The target is an XRE family transcriptional regulator from Bradyrhizobium.

Target sequence: MTIHPAIRLLIAEIEVFRGKTGMSSTAFGTLSLNDPKFVSDLHKGRTPSLSTMDKVRAFMQANDRAPSEHAGAA

Starting nanobody, numbered sequentially along its chain: QVQLVESGGGLVQAGGSLRLSCAASGFTLSRYSMHWYRQAPGKEREWVAAIISGTGSTHYADSVKGRFTISRDNAKNTVYLQMNSLKPEDTAVYYCNVEVFVGGDGDDDYWGQGTQVTVSS

Here is the predicted structure of the unmutated complex.
């Protein structure tokens, strides 16, 4: 209820990214920010800095691959 | 004990509609983001749609956008996937999924058994 609209948008973007990639919330936090609690903390009302939000969005852009990518295929 | 049970699959002609249900027990469904996935024979599991905790905003894969609608009924603790304008390419087993924030290790990710959707041309 008290989460700022911009943070609600970031949460939605993260959840969509995790769905598409199969990544857990803990893995997302660890790989993007070395902070395994980042996603759960966002849901609890954490307000990240603009630079943190930029890092997270950049991570998602750089790692937005389709689930059809077979990492072991090569 | 957390459980997800999908239902509503079946055989339908191209252009037809189906509504899938995912009944949840053991947790309050609206507190978590819920996802639909699908898997066709010989293909990787594909993300289809999500409904987000709190806001209830909805999001879709490009391949289903405009045709599928995810929704939830909090009183019934159930998520739905309304599938319209179905295509043969939508043929798959459909699964619902939730990640619960329990602070555990590998046990926070729950899946239903799946429901088969077959779209004939």

All structures and binding effects described here are predicted by computation, and none has been measured.

What happens when the binder has glycine in place of Ser33 in CDR1 and arginine in place of Ser53 in CDR2? Computed binding goes down. Ser33 rests against the target's Glu15, and Ser53 hydrogen-bonds to the target's His43. The variant has no reliable pose, so the loss cannot be traced to either contact. The starting nanobody remains the working design.

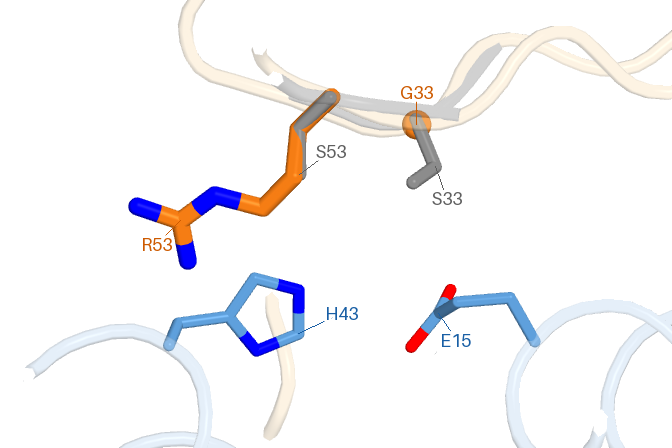
Arg53 and Gly33, laid onto the earlier pose by target Glu15 and His43, with old side chains gray, new ones orange and target residues blue. Throughout, dashed lines are the polar contacts of just the one model drawn; the text goes by what most predictions agree on, which may be fewer bonds.

How does glycine in place of Ser33 fare with phenylalanine in place of Ile52 in CDR2? The calculation strongly disfavors the pair. Ile52 lies against Ala12 and Glu15 on a target helix, where a rigid ring may fit poorly. With no dependable pose for the variant, that is only an inference.

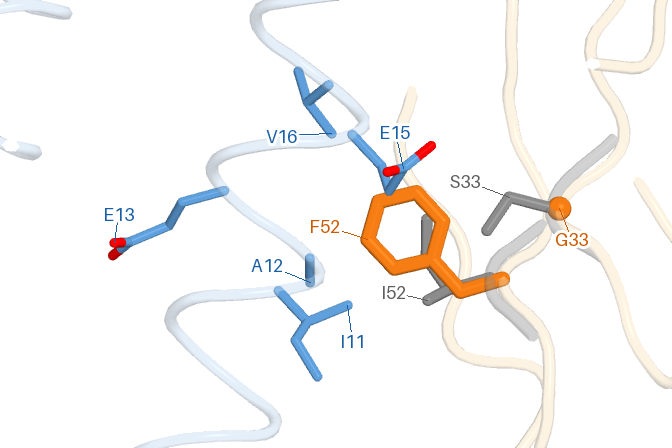
Phe52 and Gly33, laid onto the earlier pose near target Ala12, Glu15 and Val16.

In CDR3, what comes of threonine in place of Glu99 and leucine in place of Phe101? The change is predicted to be roughly neutral and is not kept. Glu99 forms a salt bridge with target Arg18 and hydrogen bonds with target Ser25, whereas Thr99 only hydrogen-bonds to Arg18. Leu101 retains the phenylalanine's packing on target Ser40 and His43, trading Ser25 for Lys44. Neither the salt bridge nor the ring appears indispensable here.

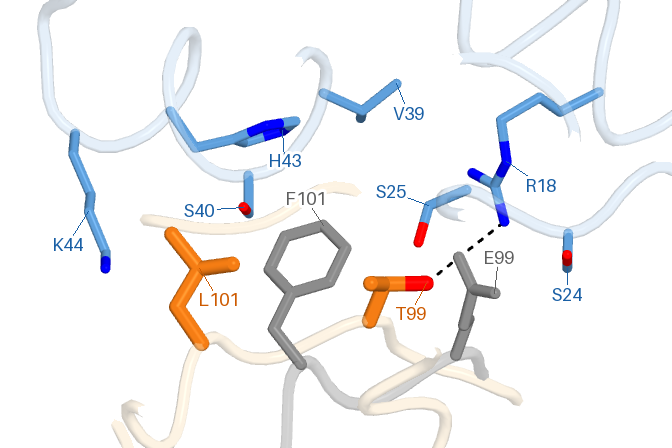
Leu101 and Thr99 with target Arg18, Ser25, Ser40, His43 and Lys44.

What if the binder takes aspartate in place of Ser33, proline in place of Thr55 and methionine in place of Phe101? A large loss is predicted. The original residues touch the target at Glu15, at Arg8, and at Ser25, Ser40 and His43, respectively. Aspartate could repel Glu15 and proline could strain CDR2, but the variant cannot be placed with confidence, leaving the cause open.

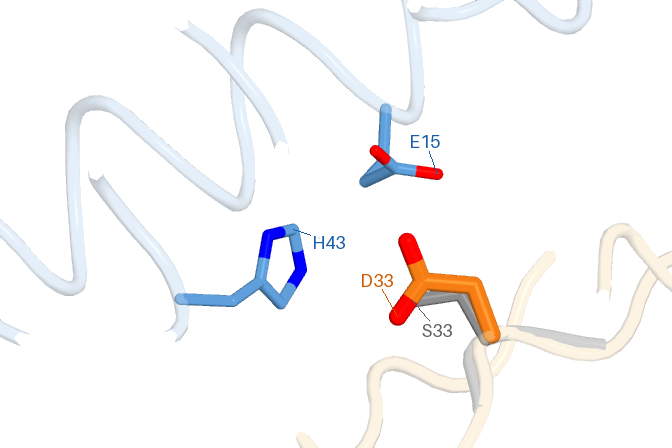
Asp33, laid onto the earlier pose beside target Glu15 and His43.

What is the effect of threonine in place of His35 in CDR1, with phenylalanine in place of Ile52? Computed binding falls sharply. Both original residues lean on target Glu15, and no trustworthy pose emerges without them. Phe52 has now appeared in two heavily disfavored pairs, which casts suspicion on it without isolating it.

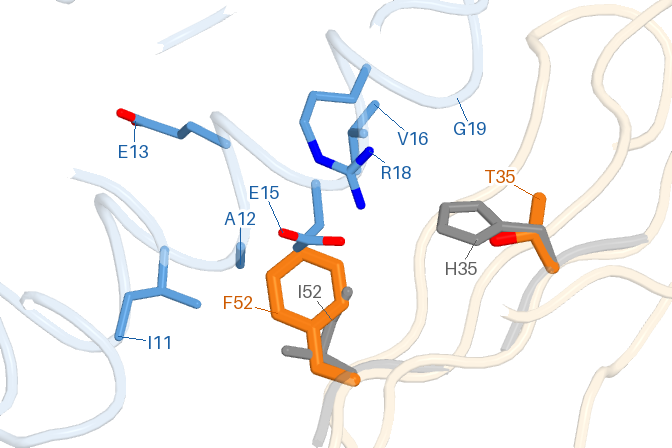
Phe52 and Thr35, laid onto the earlier pose near target Ala12, Glu15 and Arg18.

How does the calculation treat threonine in place of Ser33 and tyrosine in place of Phe101? It disfavors them. The mutations add just a methyl group next to target Glu15 and a hydroxyl to the ring that lies on target Ser25, Ser40 and His43. Yet the variant's pose is uncertain, and the contacts offer no explanation.

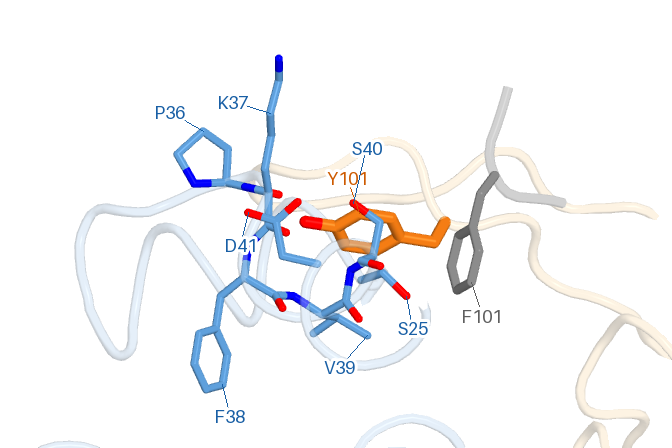
Tyr101, laid onto the earlier pose near target Ser25, Val39 and Ser40.

What follows from asparagine in place of both Ser33 and His35? The pair is predicted to be strongly deleterious. Amides could in principle hydrogen-bond to target Glu15, which both original residues touch, but the model finds no convincing pose. Suitable chemistry may count for little without suitable reach and shape.

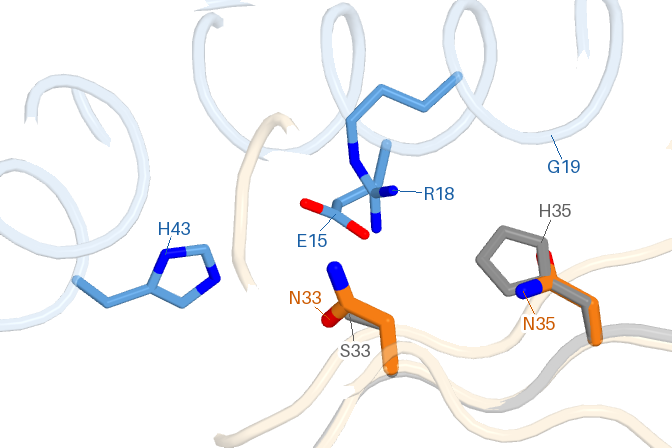
Asn33 and Asn35, laid onto the earlier pose near target Glu15 and Arg18.

Where does the design stand with lysine in place of Ile52 and tyrosine in place of Glu99? Its computed binding is far lower. Lysine puts a charge where a hydrophobic side chain meets target Ala12 and Glu15, while tyrosine removes the acid paired with target Arg18. Either could matter, since no reliable pose shows what the new residues do.

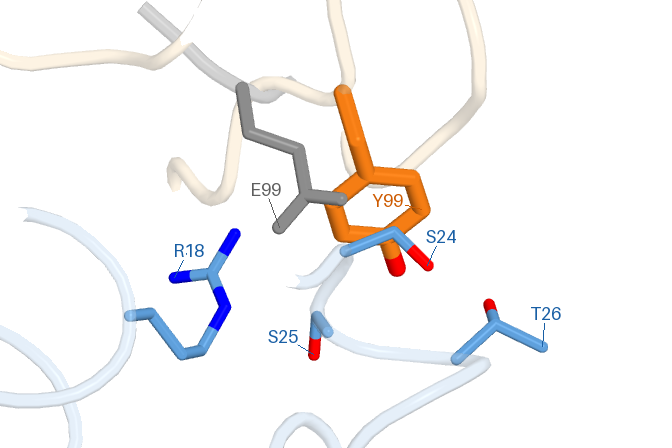
Tyr99 with target Arg18, Ser24, Ser25 and Thr26.

What about glutamate in place of Ser53, with arginine in place of Gly104 in CDR3? This trial gives a predicted gain, and both mutations enter the working design. Glu53 preserves the hydrogen bond to target His43 and is long enough to pack against target Ile11, although the binder's Ile52 loses touch with Glu15. Arg104 grazes target Lys44, where glycine had no lasting contact. The reach of Glu53 is a plausible source of the gain, but it is not tested alone.

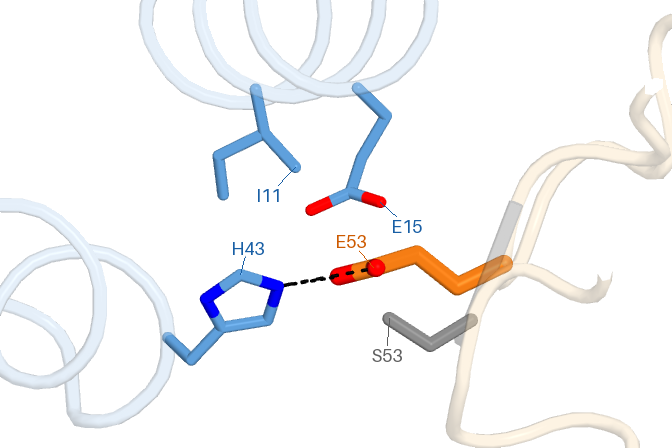
Glu53 with target Ile11, Glu15 and His43.

What results from alanine in place of Thr55 and tryptophan in place of Phe101? The calculation disfavors this variant. Ala55 gives up a faint contact with target Arg8, and Trp101 stays on target Ser40 and His43 but leaves Ser25. The binder's Ile52 regains target Glu15, and its Glu99 no longer sits near that like charge, but these apparent advantages do not make up the difference.

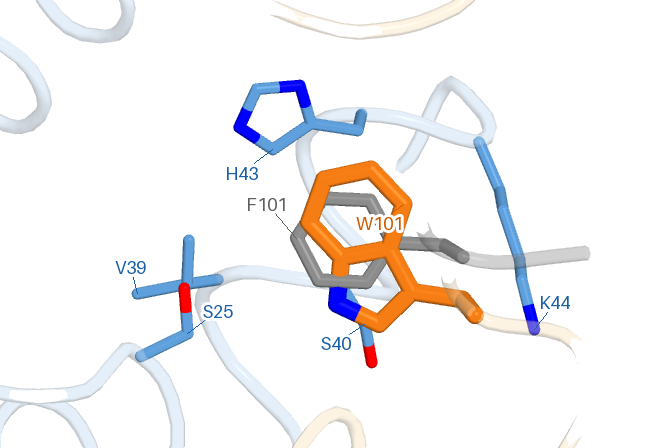
Trp101 with target Ser25, Ser40 and His43.

How does tyrosine in place of Ser33 do alongside lysine in place of Asp105 in CDR3? Computed binding drops steeply, and the pose becomes uncertain. A large ring may crowd the spot where serine meets target Glu15. Lysine also reverses the charge of a residue lying against target Lys37, so repulsion is another possible cause.

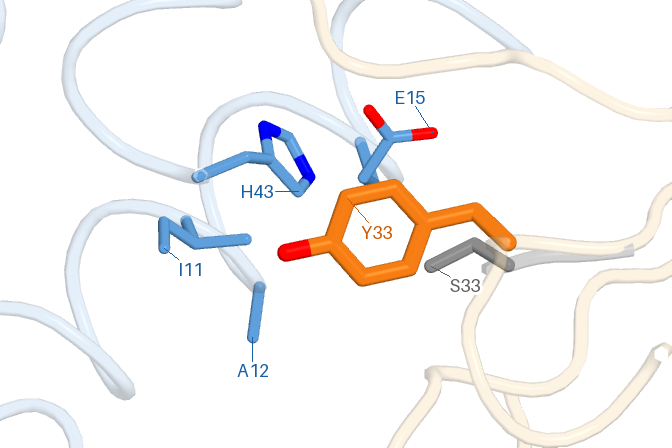
Tyr33, laid onto the earlier pose near target Ile11, Ala12, Glu15 and His43.

What happens with tyrosine in place of both His59 in CDR2 and Glu99? The result is a predicted loss. Tyr59 covers target Val16 as histidine does. Tyr99 lies against target Arg18 but forfeits the salt bridge and the hydrogen bonds to target Ser25, which the binder's Phe101 also leaves. The ring seems not to repay those losses, though Tyr59 may contribute.

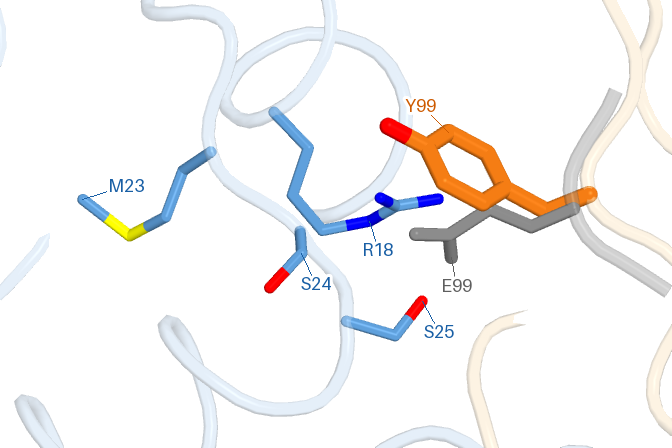
Tyr99 with target Arg18, Met23, Ser24 and Ser25.

What do glutamine in place of Asp105 and arginine in place of Asp109 do in CDR3? They are predicted to be beneficial, and the working design takes both. Gln105 lets go of target Lys37. Arg109, unlike the aspartate, reaches a target loop, hydrogen-bonding to the backbone of Gly22 and packing on Ser24, despite the like charge of nearby target Arg18. The binder's framework Tyr37 now meets target Gly19, its Thr55 settles against Arg8, and its Glu99 is no longer close to Glu15. These additions probably outweigh the lost contact.

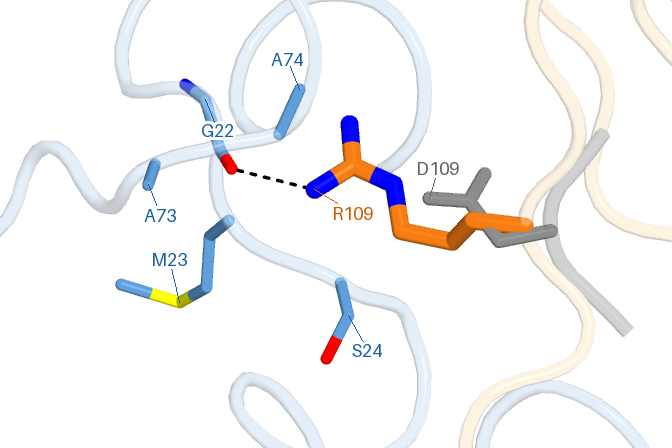
Arg109 with target Gly22, Met23 and Ser24.

What comes of threonine in place of Ser33, tyrosine in place of His35 and tryptophan in place of Glu99? Computed binding goes up, and all three are carried forward. The pose shifts, with Thr33 adding a hydrogen bond to target Glu15. Where histidine hydrogen-bonded to Glu15, Tyr35 bonds to that residue's backbone and to target Arg18, and packs on Glu15 and Gly19. Trp99 spreads over the target's Gly22, Met23 and Ser24.

The salt bridge to Arg18 passes from Glu99 to the binder's Asp107, which may explain why a ring is now acceptable at position 99. Framework Trp47 gains target Val16, while the binder's Ile52, Thr55 and Phe101 lose packing on Ala12, Arg8 and Ser25, respectively. Thr33 was earlier part of a disfavored pair, so the credit belongs to the combination.

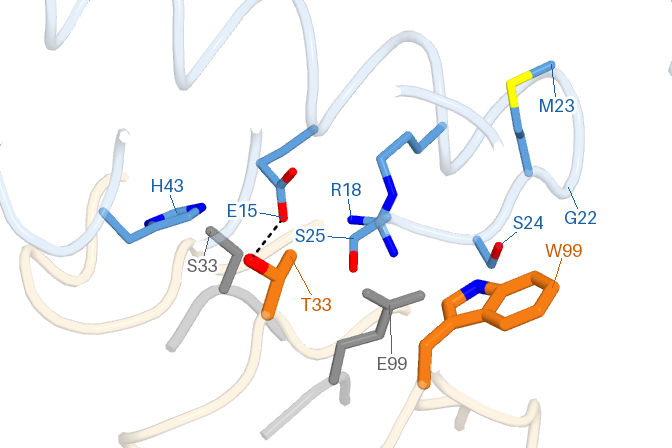
Trp99 and Thr33 with target Glu15, Arg18, Gly22, Met23 and Ser24.

How does the binder respond to arginine in place of Phe101 and alanine in place of Asp107? The calculation strongly disfavors the change. Phe101 by now only brushes target Ser25 and Thr26, but Asp107 pairs with Arg18 and hydrogen-bonds to the side chains and backbone of Ser25 and Thr26. The variant binds in another pose, with Arg101 on target Ala62 and Ala107 on Gln61. Removing the aspartate's network is the likelier cause, although the two mutations are not separated.

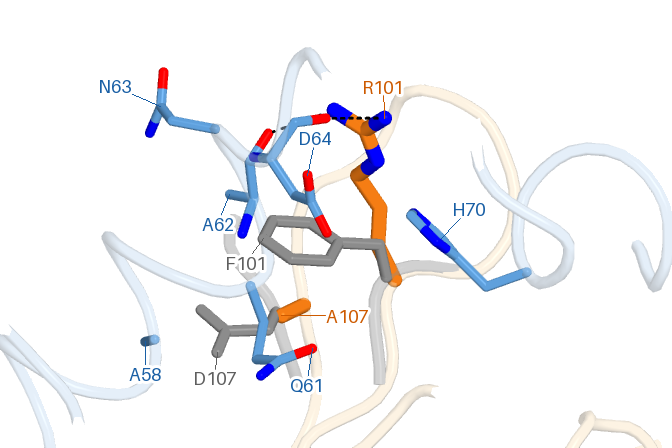
Ala107 and Arg101 near target Gln61 and Ala62, with the old binder laid onto the new pose.

What is the outcome with leucine in place of Ile52 and of Gly106 in CDR3? A large predicted loss accompanies a different pose. Ile52 packs on target Glu15, and Gly106 skims Thr26. In the variant, Leu52 only grazes target Leu9 and Val16, and Leu106 only grazes His43. Isoleucine's branching may matter, or the loop may need glycine's flexibility to position the binder's Asp107.

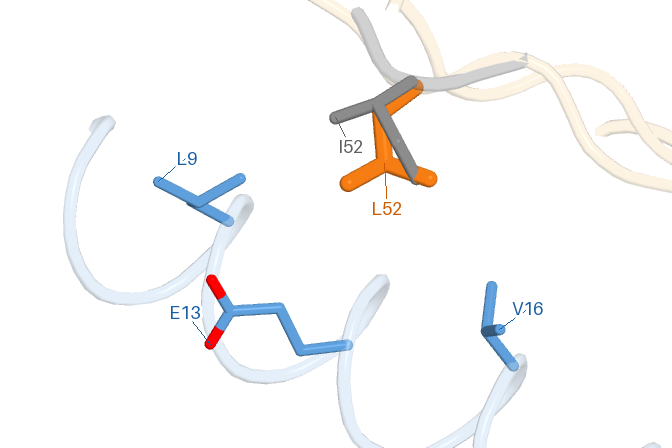
Leu52 near target Leu9, Glu13 and Val16, with the old binder laid onto the new pose.

What if the binder has histidine in place of Tyr35, serine in place of Glu53 and glutamate in place of Trp99? This return to three starting residues is predicted to be strongly deleterious. The pose shifts, and His35 makes only slight contact with target Glu15 and Gly19. Ser53 hydrogen-bonds to target His43 and removes an acid from beside Glu15, while Glu99 leaves the Gly22 loop and reclaims Arg18 and Ser25. However, the binder's Asp107 loses its salt bridge and its bond to the Ser25 backbone, Thr33 loses its bond to Glu15, and Arg109 comes near the like-charged Arg18. The two rings and Asp107 appear to work as a unit.

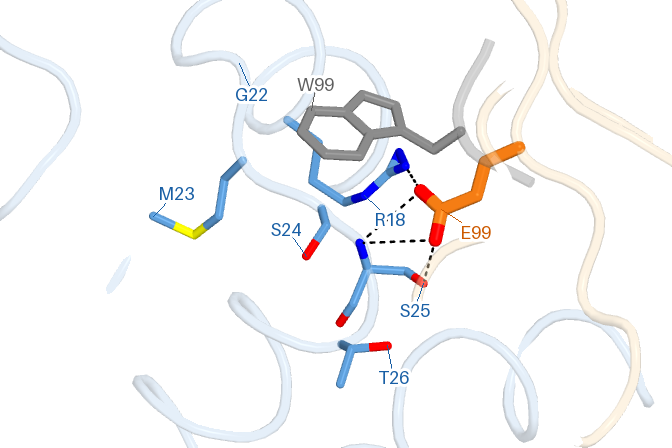
Glu99 with target Arg18, Gly22, Met23, Ser24, Ser25 and Thr26.

The best design overall comes from the fourteenth trial and carries Thr33, Tyr35, Glu53, Trp99, Arg104, Gln105 and Arg109. Its computed binding is far better than that of the starting nanobody, and its interface is predicted with confidence.

Final sequence: QVQLVESGGGLVQAGGSLRLSCAASGFTLSRYTMYWYRQAPGKEREWVAAIIEGTGSTHYADSVKGRFTISRDNAKNTVYLQMNSLKPEDTAVYYCNVWVFVGRQGDDRYWGQGTQVTVSS

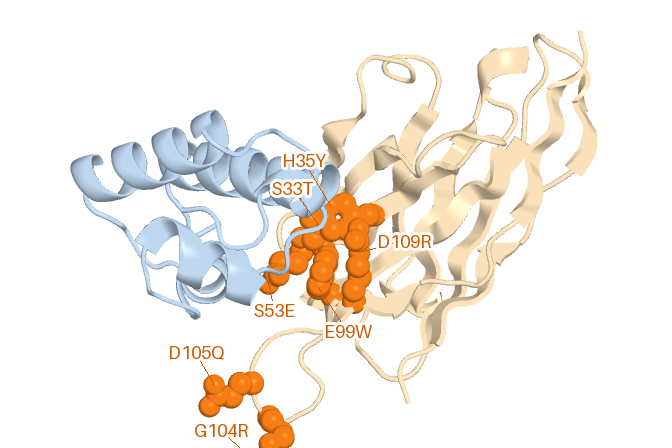
The whole final complex, with the target pale blue, the binder pale orange and side chains that differ from the start as orange spheres.

The predictions favor a binder that grips the target helix around Glu15, Arg18 and Gly19 and continues over the adjoining loop. That means a small hydroxyl side chain at binder position 33, tyrosine at 35 to link Glu15 and Arg18, tryptophan at 99 over Gly22 to Ser24, and aspartate at 107 to engage Arg18, Ser25 and Thr26. The binder's Tyr37, Trp47 and His59 supply rings that cover the helix between Ala12 and Lys20, while Ile52 rests on Glu15 and Glu53 on His43. Arg104, Gln105 and Arg109 arrive in favored trials but are not among the main final contacts.

The calculations argue against replacing Ile52 or Asp107, against glycine, aspartate, asparagine or tyrosine at 33, and against shorter side chains at 35. Each of these cautions rests on combined mutations, so the firmer lesson is that the predictions favor keeping Thr33, Tyr35, Trp99 and Asp107 together.